How does a small helical protein grip a surface that is both oily and charged? The site on our target, RNA polymerase subunit sigma-70 from Bacteroidota, mixed leucines and aromatic rings with arginines, lysines and glutamates. A binder had to cover the hydrocarbon without stranding those charges. All structures and binding effects here were computed, and none was measured.

The target: MSNTSYRNLLDEELFYRIAQRKDQEAMNMLYKRYAHLAMGVGLKYLPHEDAKDIVQIVFVKIWTDAAQYKVKSFKPWLYTVVKNQCLMQLRKTDHTVELQDNGFDFMEYEDLSHHKMEQEQILRILESCLEKLQAPQKNCIELFYRGMKTYGEIATLQQLSDKQVKTYLQNGRRNLKICFSQHKNTNL

The starting binder, our first baseline: MSPEEQVAEFRRQIREAKRKGKDPDVVAMAKLLLLVFAGDLDEDDPVTDDEINTLRILLDKLQ

The two are predicted to dock like this:
């Protein structure tokens, strides 16, 4: 089904679908939600290119091995898996820099990862809310923010009066604001 | 800084990000969120501190 329905699933439900039936859409959604968190953790321990490789390894492990894990909370579990993979990489290369994370670095990484996760949640909620708009509102909104059109240009393109465009944009804005506020509160 | 001044600063940041060639999908979504919270069409619904914080979180993606 569409990516919109997957956007609303809990992390643990997405993980379950990967584990039970190799659901590619669920995997893509987890990757979209958490690739930045995984990269942020990797960058604490490794250079950029090595961190990218660790992120790929971890998500391949999720795809191949999800059925072997009981994951109560995906985000903390992912953090631990990425960290452990990074530490294994450091042992292989015999780095002289000891990266003993005694709790302090965890708080710093968690703050960065929380910020990036909030950014992705904002985008996901906006996209979900846009898909719920009725066509006239959605068309006017998309021409405004993505097409960079003025109200007069939208009126010409959609064969609407200026008053109609203003009304569609006002109602579309109001609907998006209500929708966004509801989704943000439930995803806390 | 007043809410109006913060919105004006956000508009400036979005313009600069577009000029610098930052991710156009994120630029467009930032414009949309600014419309949603502080849109030109609804002067009776002033932007809240929480909405300003939400805008700042998204706009940090363009830095």
């Amino acid at each position: 089904m569409s990516n919109t329905s997957y956007r609303n699933l809990l992390d643990e439900e997405l993980f379950y679908r990967i584990a039970q039936r190799k659901d590619q859409e669920a995997m893509n959604m987890l990757y979209k939600r958490y690739a930045h968190l995984a990269m942020g953790v990797g960058l604490k321990y490794l250079p950029h290119e090595d961190a990218k490789d660790i992120v790929q390894i971890v998500f391949v492990k999720i795809w191949t091995d999800a059925a072997q894990y009981k994951v109560k909370s995906f985000k903390p579990w992912l953090y631990t898996v990425v960290k452990n993979q990074c530490l294994m990489q450091l042992r292989k290369t015999d780095h002289t820099v000891e990266l003993q994370d005694n709790g302090f670095d965890f708080m710093e990484y968690e703050d960065l990862s929380h910020h990036k996760m909030e950014q992705e949640q904002i985008l996901r909620i906006l996209e979900s809310c846009l898909e719920k708009l009725q066509a006239p509102q959605k068309n006017c909104i998309e021409l405004f923010y993505r097409g960079m059109k003025t109200y007069g240009e939208i009126a010409t393109l959609q064969q609407l009066s200026d008053k109609q465009v203003k009304t569609y944009l006002q109602n579309g804005r109001r609907n998006l604001k209500i929708c966004f506020s509801q989704h943000k509160n439930t995803n806390l | 800084m007043s809410p109006e001044e913060q919105v004006a600063e956000f508009r400036r940041q979005i313009r600069e990000a577009k000029r610098k060639g930052k991710d156009p999908d994120v630029v467009a979504m930032a414009k949309l969120l600014l419309l949603v919270f502080a849109g030109d069409l609804d002067e009776d619904d002033p932007v809240t501190d929480d909405e300003i914080n939400t805008l700042r979180i998204l706009l940090d993606k363009l830095q």

Residues numbered up to 63 below belong to the binder, and higher numbers to the target. The binder met the site with its second and third helices and the loop between them.

## Variant 1

With D25→G + L58→M, predicted affinity decreased sharply. Glycine gave up the second helix's salt bridge to R146, while methionine, on the third helix, traded L123 for Q119. Either the lost charge pair or the altered hydrophobic contact could have been responsible.

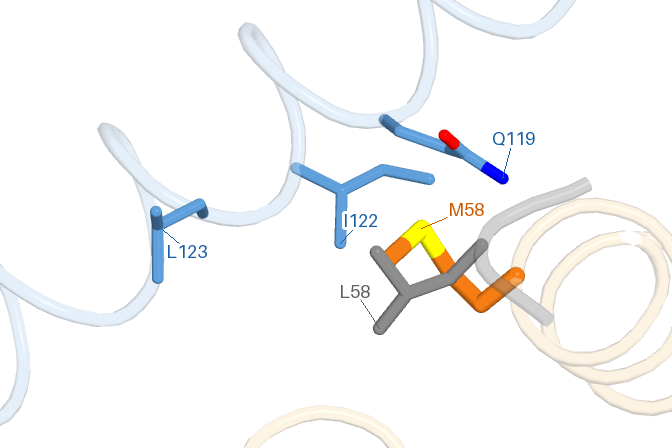
L58→M beside target Q119, I122 and L123, with the old side chain gray, the new one orange and the target's residues blue. Here and below, any dashes link polar atoms that lie close in one sampled model; a bond that most other predictions lack is treated as absent in the text.

## Variant 2

L33→M + L58→F brought a large decrease in predicted affinity, and the binder could not be placed reliably. L33, on the second helix, had rested against L126 and F180, and L58 against I122 and L123. Perhaps longer or bulkier side chains fitted that patch poorly.

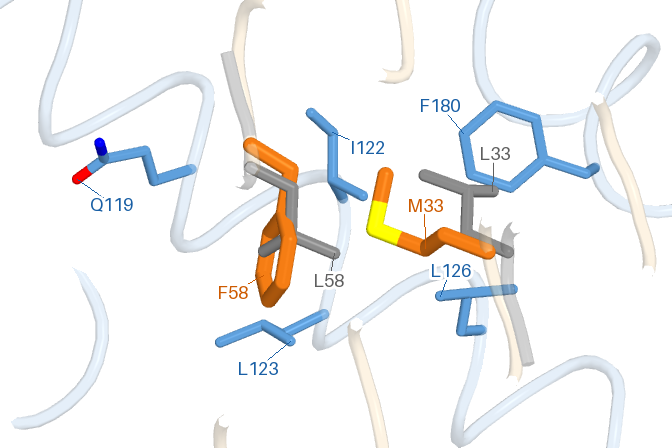
L33→M and L58→F, overlaid on the earlier pose, near target I122, L123, L126 and F180.

## Variant 3

Predicted affinity decreased with G39→Q + D45→H + I57→L. In the loop, glutamine reached R173, but histidine abandoned the aspartate's salt bridges to R173 and K177. Leucine kept most of I57's contacts. L35 and V36 also lost backbone hydrogen bonds to R173, so I suspect the damage lay around that arginine.

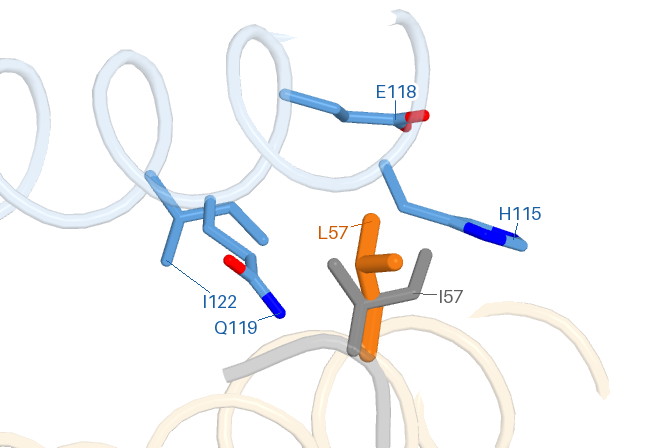
I57→L with target H115, E118, Q119 and I122.

## Variant 4

Next came D25→E + L32→E + L35→I, and predicted affinity decreased steeply, with no trustworthy arrangement of the complex. L32 had nestled among L126, L130 and Y145, and L35 against F144. Burying a carboxylate is costly, which made E32 the likeliest culprit.

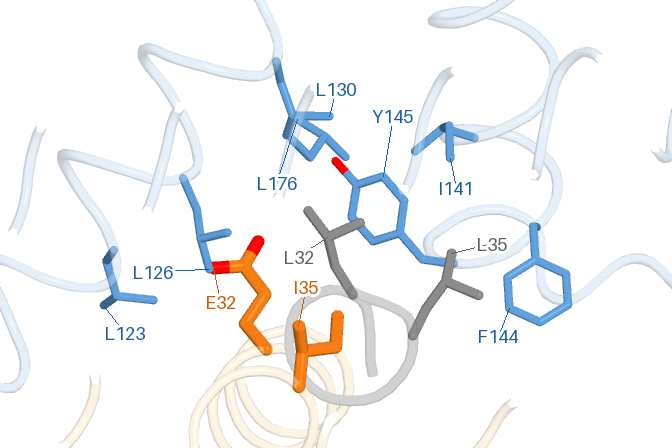
L32→E and L35→I, superimposed on the earlier pose, near target L126, L130, F144 and Y145.

## Variant 5

For L32→M + F37→N + E51→Q, predicted affinity decreased greatly and the binding geometry became uncertain. Besides replacing L32, these changes removed the ring that had met F180 and the third-helix charge that had paired with K177. Small or neutral amides could plausibly fill neither role.

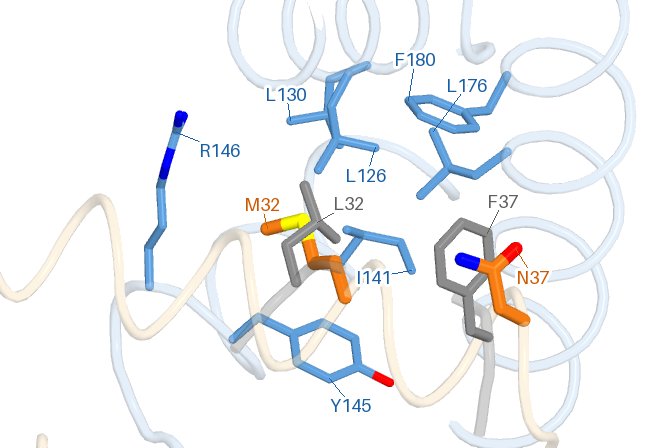
L32→M and F37→N with target L126, L130, Y145 and F180.

## Variant 6

L32→I + V36→L decreased predicted affinity. The binder shifted, and isoleucine, which branches closer to the backbone, no longer touched L126. The larger L36 still met L176 and K177, but its backbone hydrogen bond to R173 disappeared, as did D45's salt bridge there. Shape apparently mattered even among hydrocarbons.

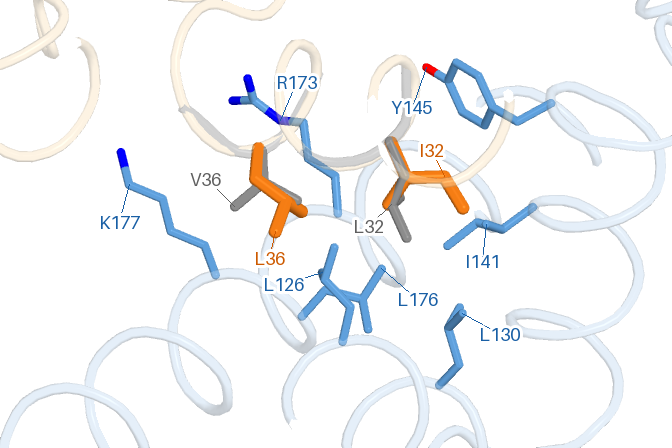
L32→I and V36→L near target L126, L130, R173 and K177, with the old binder fitted onto the new pose.

## Variant 7

A large decrease in predicted affinity followed A28→R + F37→Y + D50→L, and no dependable pose emerged. Arginine replaced a small residue against Y145, near the positive R146. Tyrosine added a hydroxyl by F180, and leucine could not keep D50's salt bridge to K184. Any of these might have hurt.

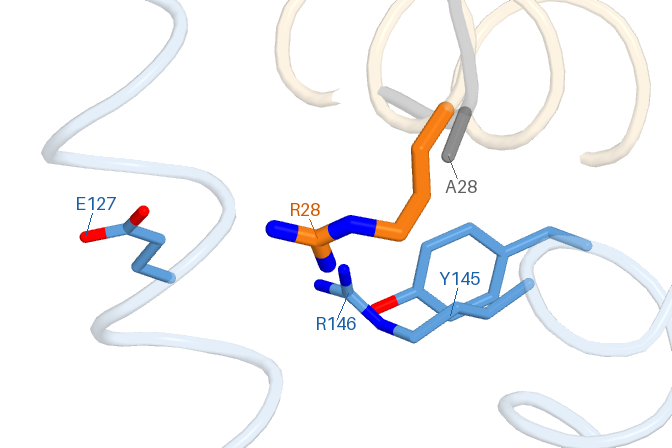
A28→R, laid onto the earlier pose, with target E127, Y145 and R146.

## Variant 8

Under F37→L + L58→F, predicted affinity decreased substantially. Yet L37 retained F180 and the backbone hydrogen bond to R173, and F58 added Q119 to its neighbours. Although K61 lost L123, the contacts did not really explain so large a drop.

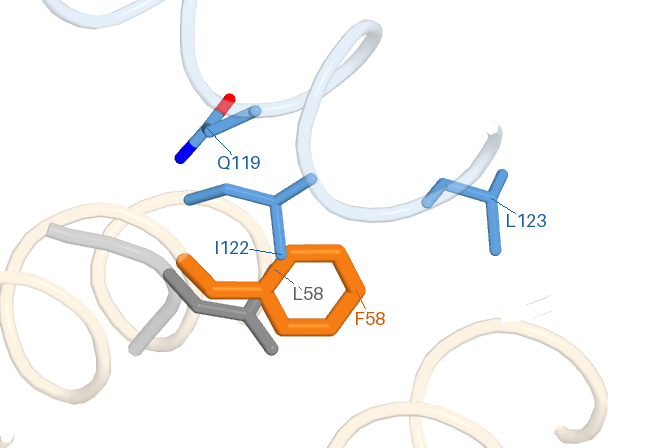
L58→F beside target Q119, I122 and L123.

## Variant 9

With D25→E + L35→M, predicted affinity increased. Glutamate kept the R146 salt bridge, though it approached the like-charged E127. Methionine exchanged F144 and a backbone hydrogen bond to R173 for contact with Y145 and R173. M29 gained L130, while D45 lost R173. The flexible methionine may have let the second helix settle better, but neither change was tested alone. This became the baseline.

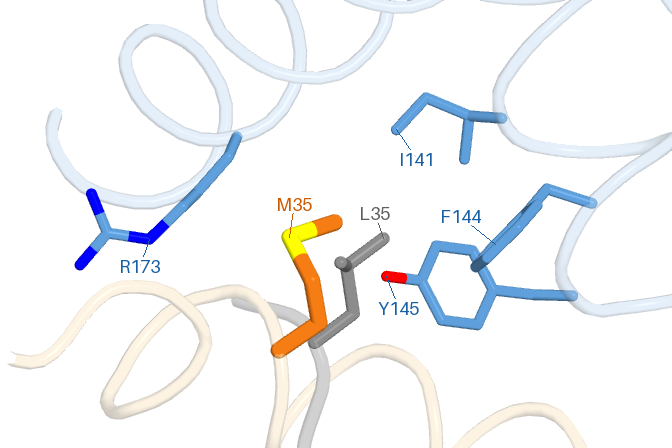
L35→M with target I141, F144, Y145 and R173.

## Variant 10

Predicted affinity decreased sharply for G39→W + K61→Y. Tryptophan reached L169 and R173 from the loop, and tyrosine hydrogen-bonded to H115 and the K116 backbone. But position 61 left L123, and L58 left I122. The new contacts may have come at the expense of the third helix's hydrophobic seating.

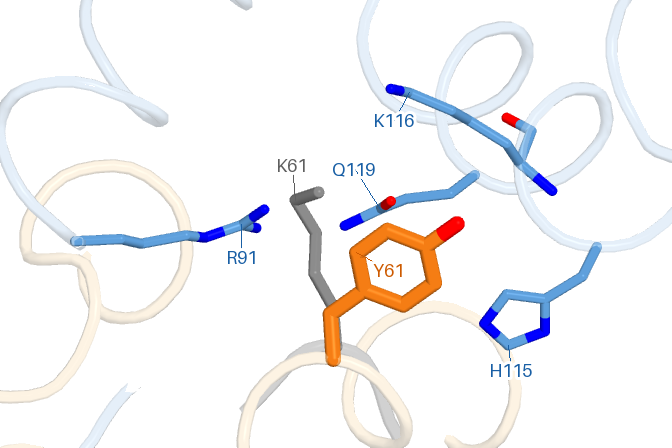
K61→Y near target H115, K116 and Q119, with the old binder aligned to the new pose.

## Variant 11

K31→R + T54→I + K61→E produced a steep decrease in predicted affinity. Arginine engaged M148, but isoleucine kept only I122, losing threonine's contact with F180 and its hydrogen bond to K184. E61 merely grazed Q119. D50, L58 and D60 lost partners too, suggesting that the whole third helix had loosened.

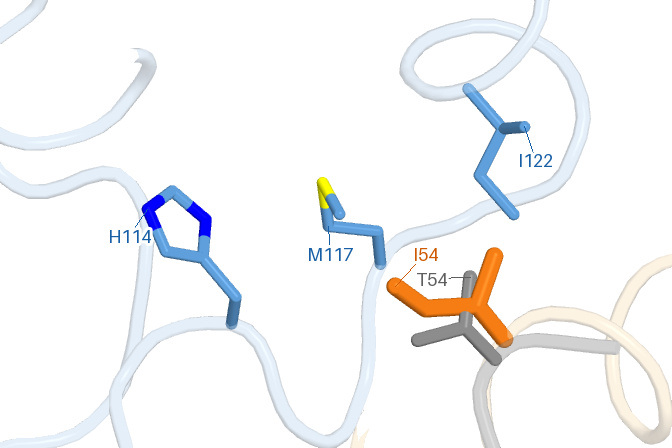
T54→I near target H114, M117 and I122, with the old binder placed on the new pose.

## Variant 12

With L32→F + V36→L + E51→I, predicted affinity decreased heavily and the binder's placement was doubtful. In this baseline, L32 sat among L126, L130, I141, Y145 and L176, probably leaving little room for a ring. Position 36 grew as well, and E51's pairing with K177 was forfeited.

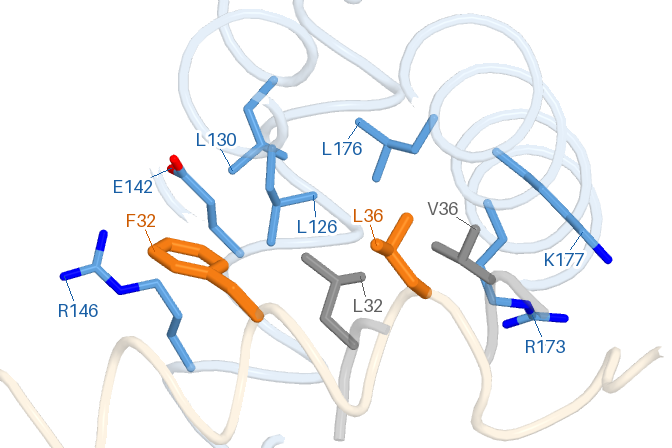
L32→F and V36→L with target L126, L130, R173, L176 and K177.

## Variant 13

The combination E25→T + L33→E + D50→N greatly decreased predicted affinity, leaving no credible model of the complex. It neutralized the partners of R146 and K184, and put a charge where leucine had covered L126 and F180. Chemically, all three looked unfavorable.

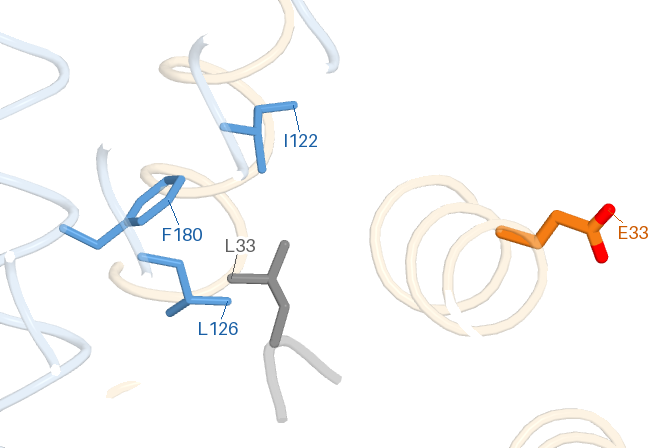
L33→E, overlaid on the earlier pose, near target I122, L126 and F180.

## Variant 14

Predicted affinity showed a large decrease with A28→M + E51→D + K61→I, and the pose was unresolved. Methionine may have crowded R146, which alanine had touched. Aspartate shortened the reach toward K177, and isoleucine replaced the long lysine that had lain along Q119 and L123.

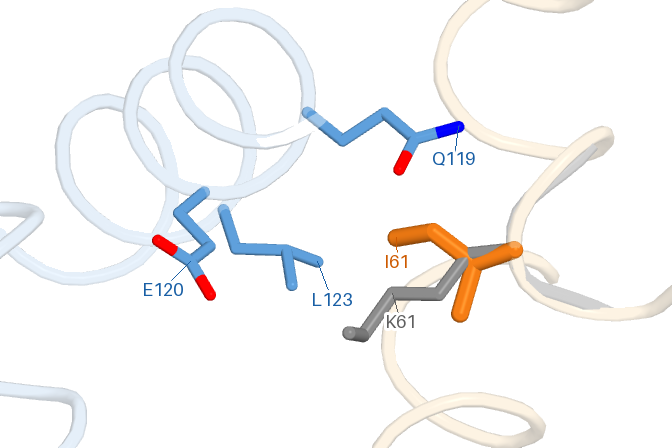
K61→I with target Q119, E120 and L123.

## Variant 15

A28→V + L33→N + I57→L decreased predicted affinity by a wide margin, without a convincing docked structure. Valine added bulk beside R146, and leucine reshaped the side chain facing I122. My main suspect was asparagine, a polar group where L33 had met L126 and F180.

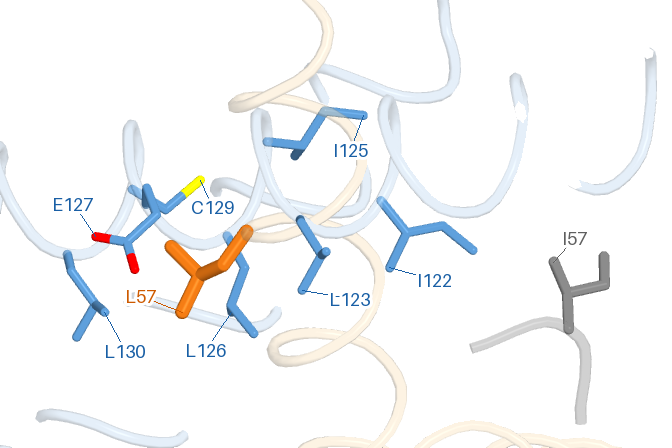
I57→L, superimposed on the earlier pose, near target I122, L123, I125 and L126.

## Variant 16

For L32→M + D40→M + D60→P, the decrease in predicted affinity was large. M32 swapped L176 for R146, and M40 in the loop leaned on R173. Proline lost D60's hydrogen bond to H115 and may have distorted the helix end. The D50–K184 salt bridge also vanished.

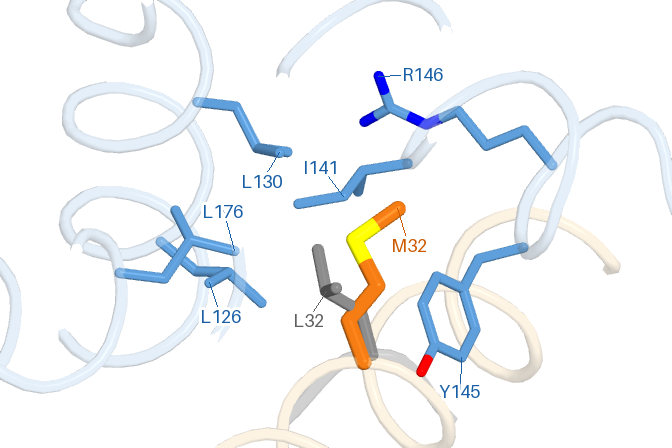
L32→M with target L126, L130, I141, Y145, R146 and L176.

## Variant 17

With E25→D + V36→A + I57→T, predicted affinity increased. Aspartate kept R146 without the close approach to E127. Alanine let go of L176 and K177 and touched R173, while F37 gained K177. Threonine preserved isoleucine's contacts, including the backbone hydrogen bond to Q119, and its hydroxyl may have suited those largely polar surroundings. Credit could not be divided, and all three changes were kept.

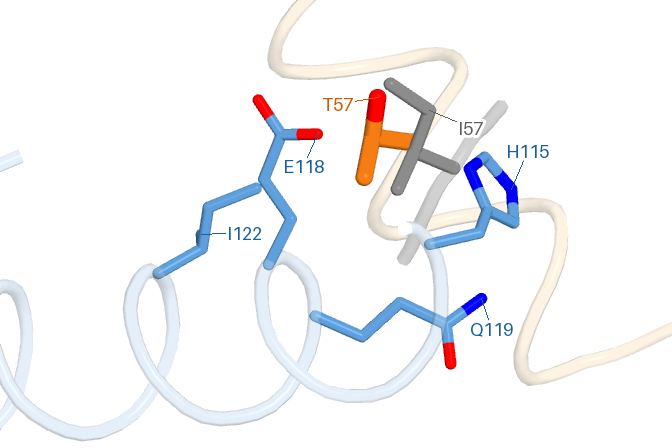
I57→T with target H115, E118, Q119 and I122.

## What the target asked for

Variant 17 was the best design overall, with a confidently modelled interface and a large increase in predicted affinity over the start. Position 25 had returned to aspartate, leaving L35→M + V36→A + I57→T.

Its sequence: MSPEEQVAEFRRQIREAKRKGKDPDVVAMAKLLLMAFAGDLDEDDPVTDDEINTLRTLLDKLQ

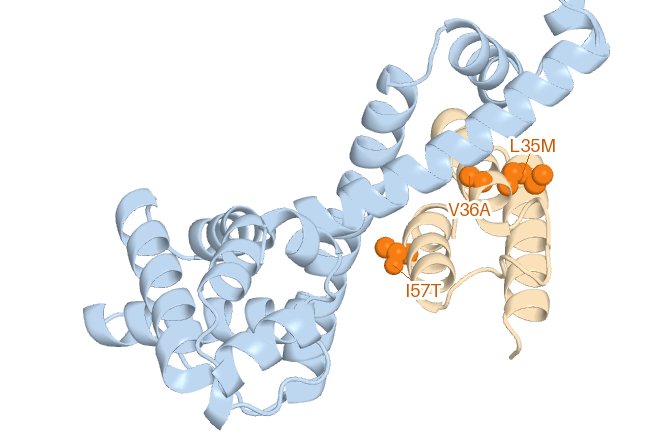
The final complex, with the target pale blue, the binder pale orange and side chains that differ from the start as orange spheres.

Because changes always came in groups, these lessons are inferences. The predictions favored a hydrophobic centre: M29 and L32 against L126 and L130, L33 and F37 against F180, and L58 against I122 and L123. Every variant that replaced L32, L33, F37 or L58 fared worse, even with another hydrophobic residue.

Around that centre, they favored acids facing the target's positive charges: D25 for R146, D45 and E51 for K177, and D50 for K184. They also favored keeping T54 by I122 and F180, D60 for its hydrogen bond to H115, and K61, which in the end paired with E120. Alanine suited positions 28 and 36, flexible methionine position 35, and threonine position 57.

What the predictions disfavored was polarity in the centre, extra bulk at 28 or 36, loss of the surrounding salt bridges, and new peripheral contacts gained by unseating a helix.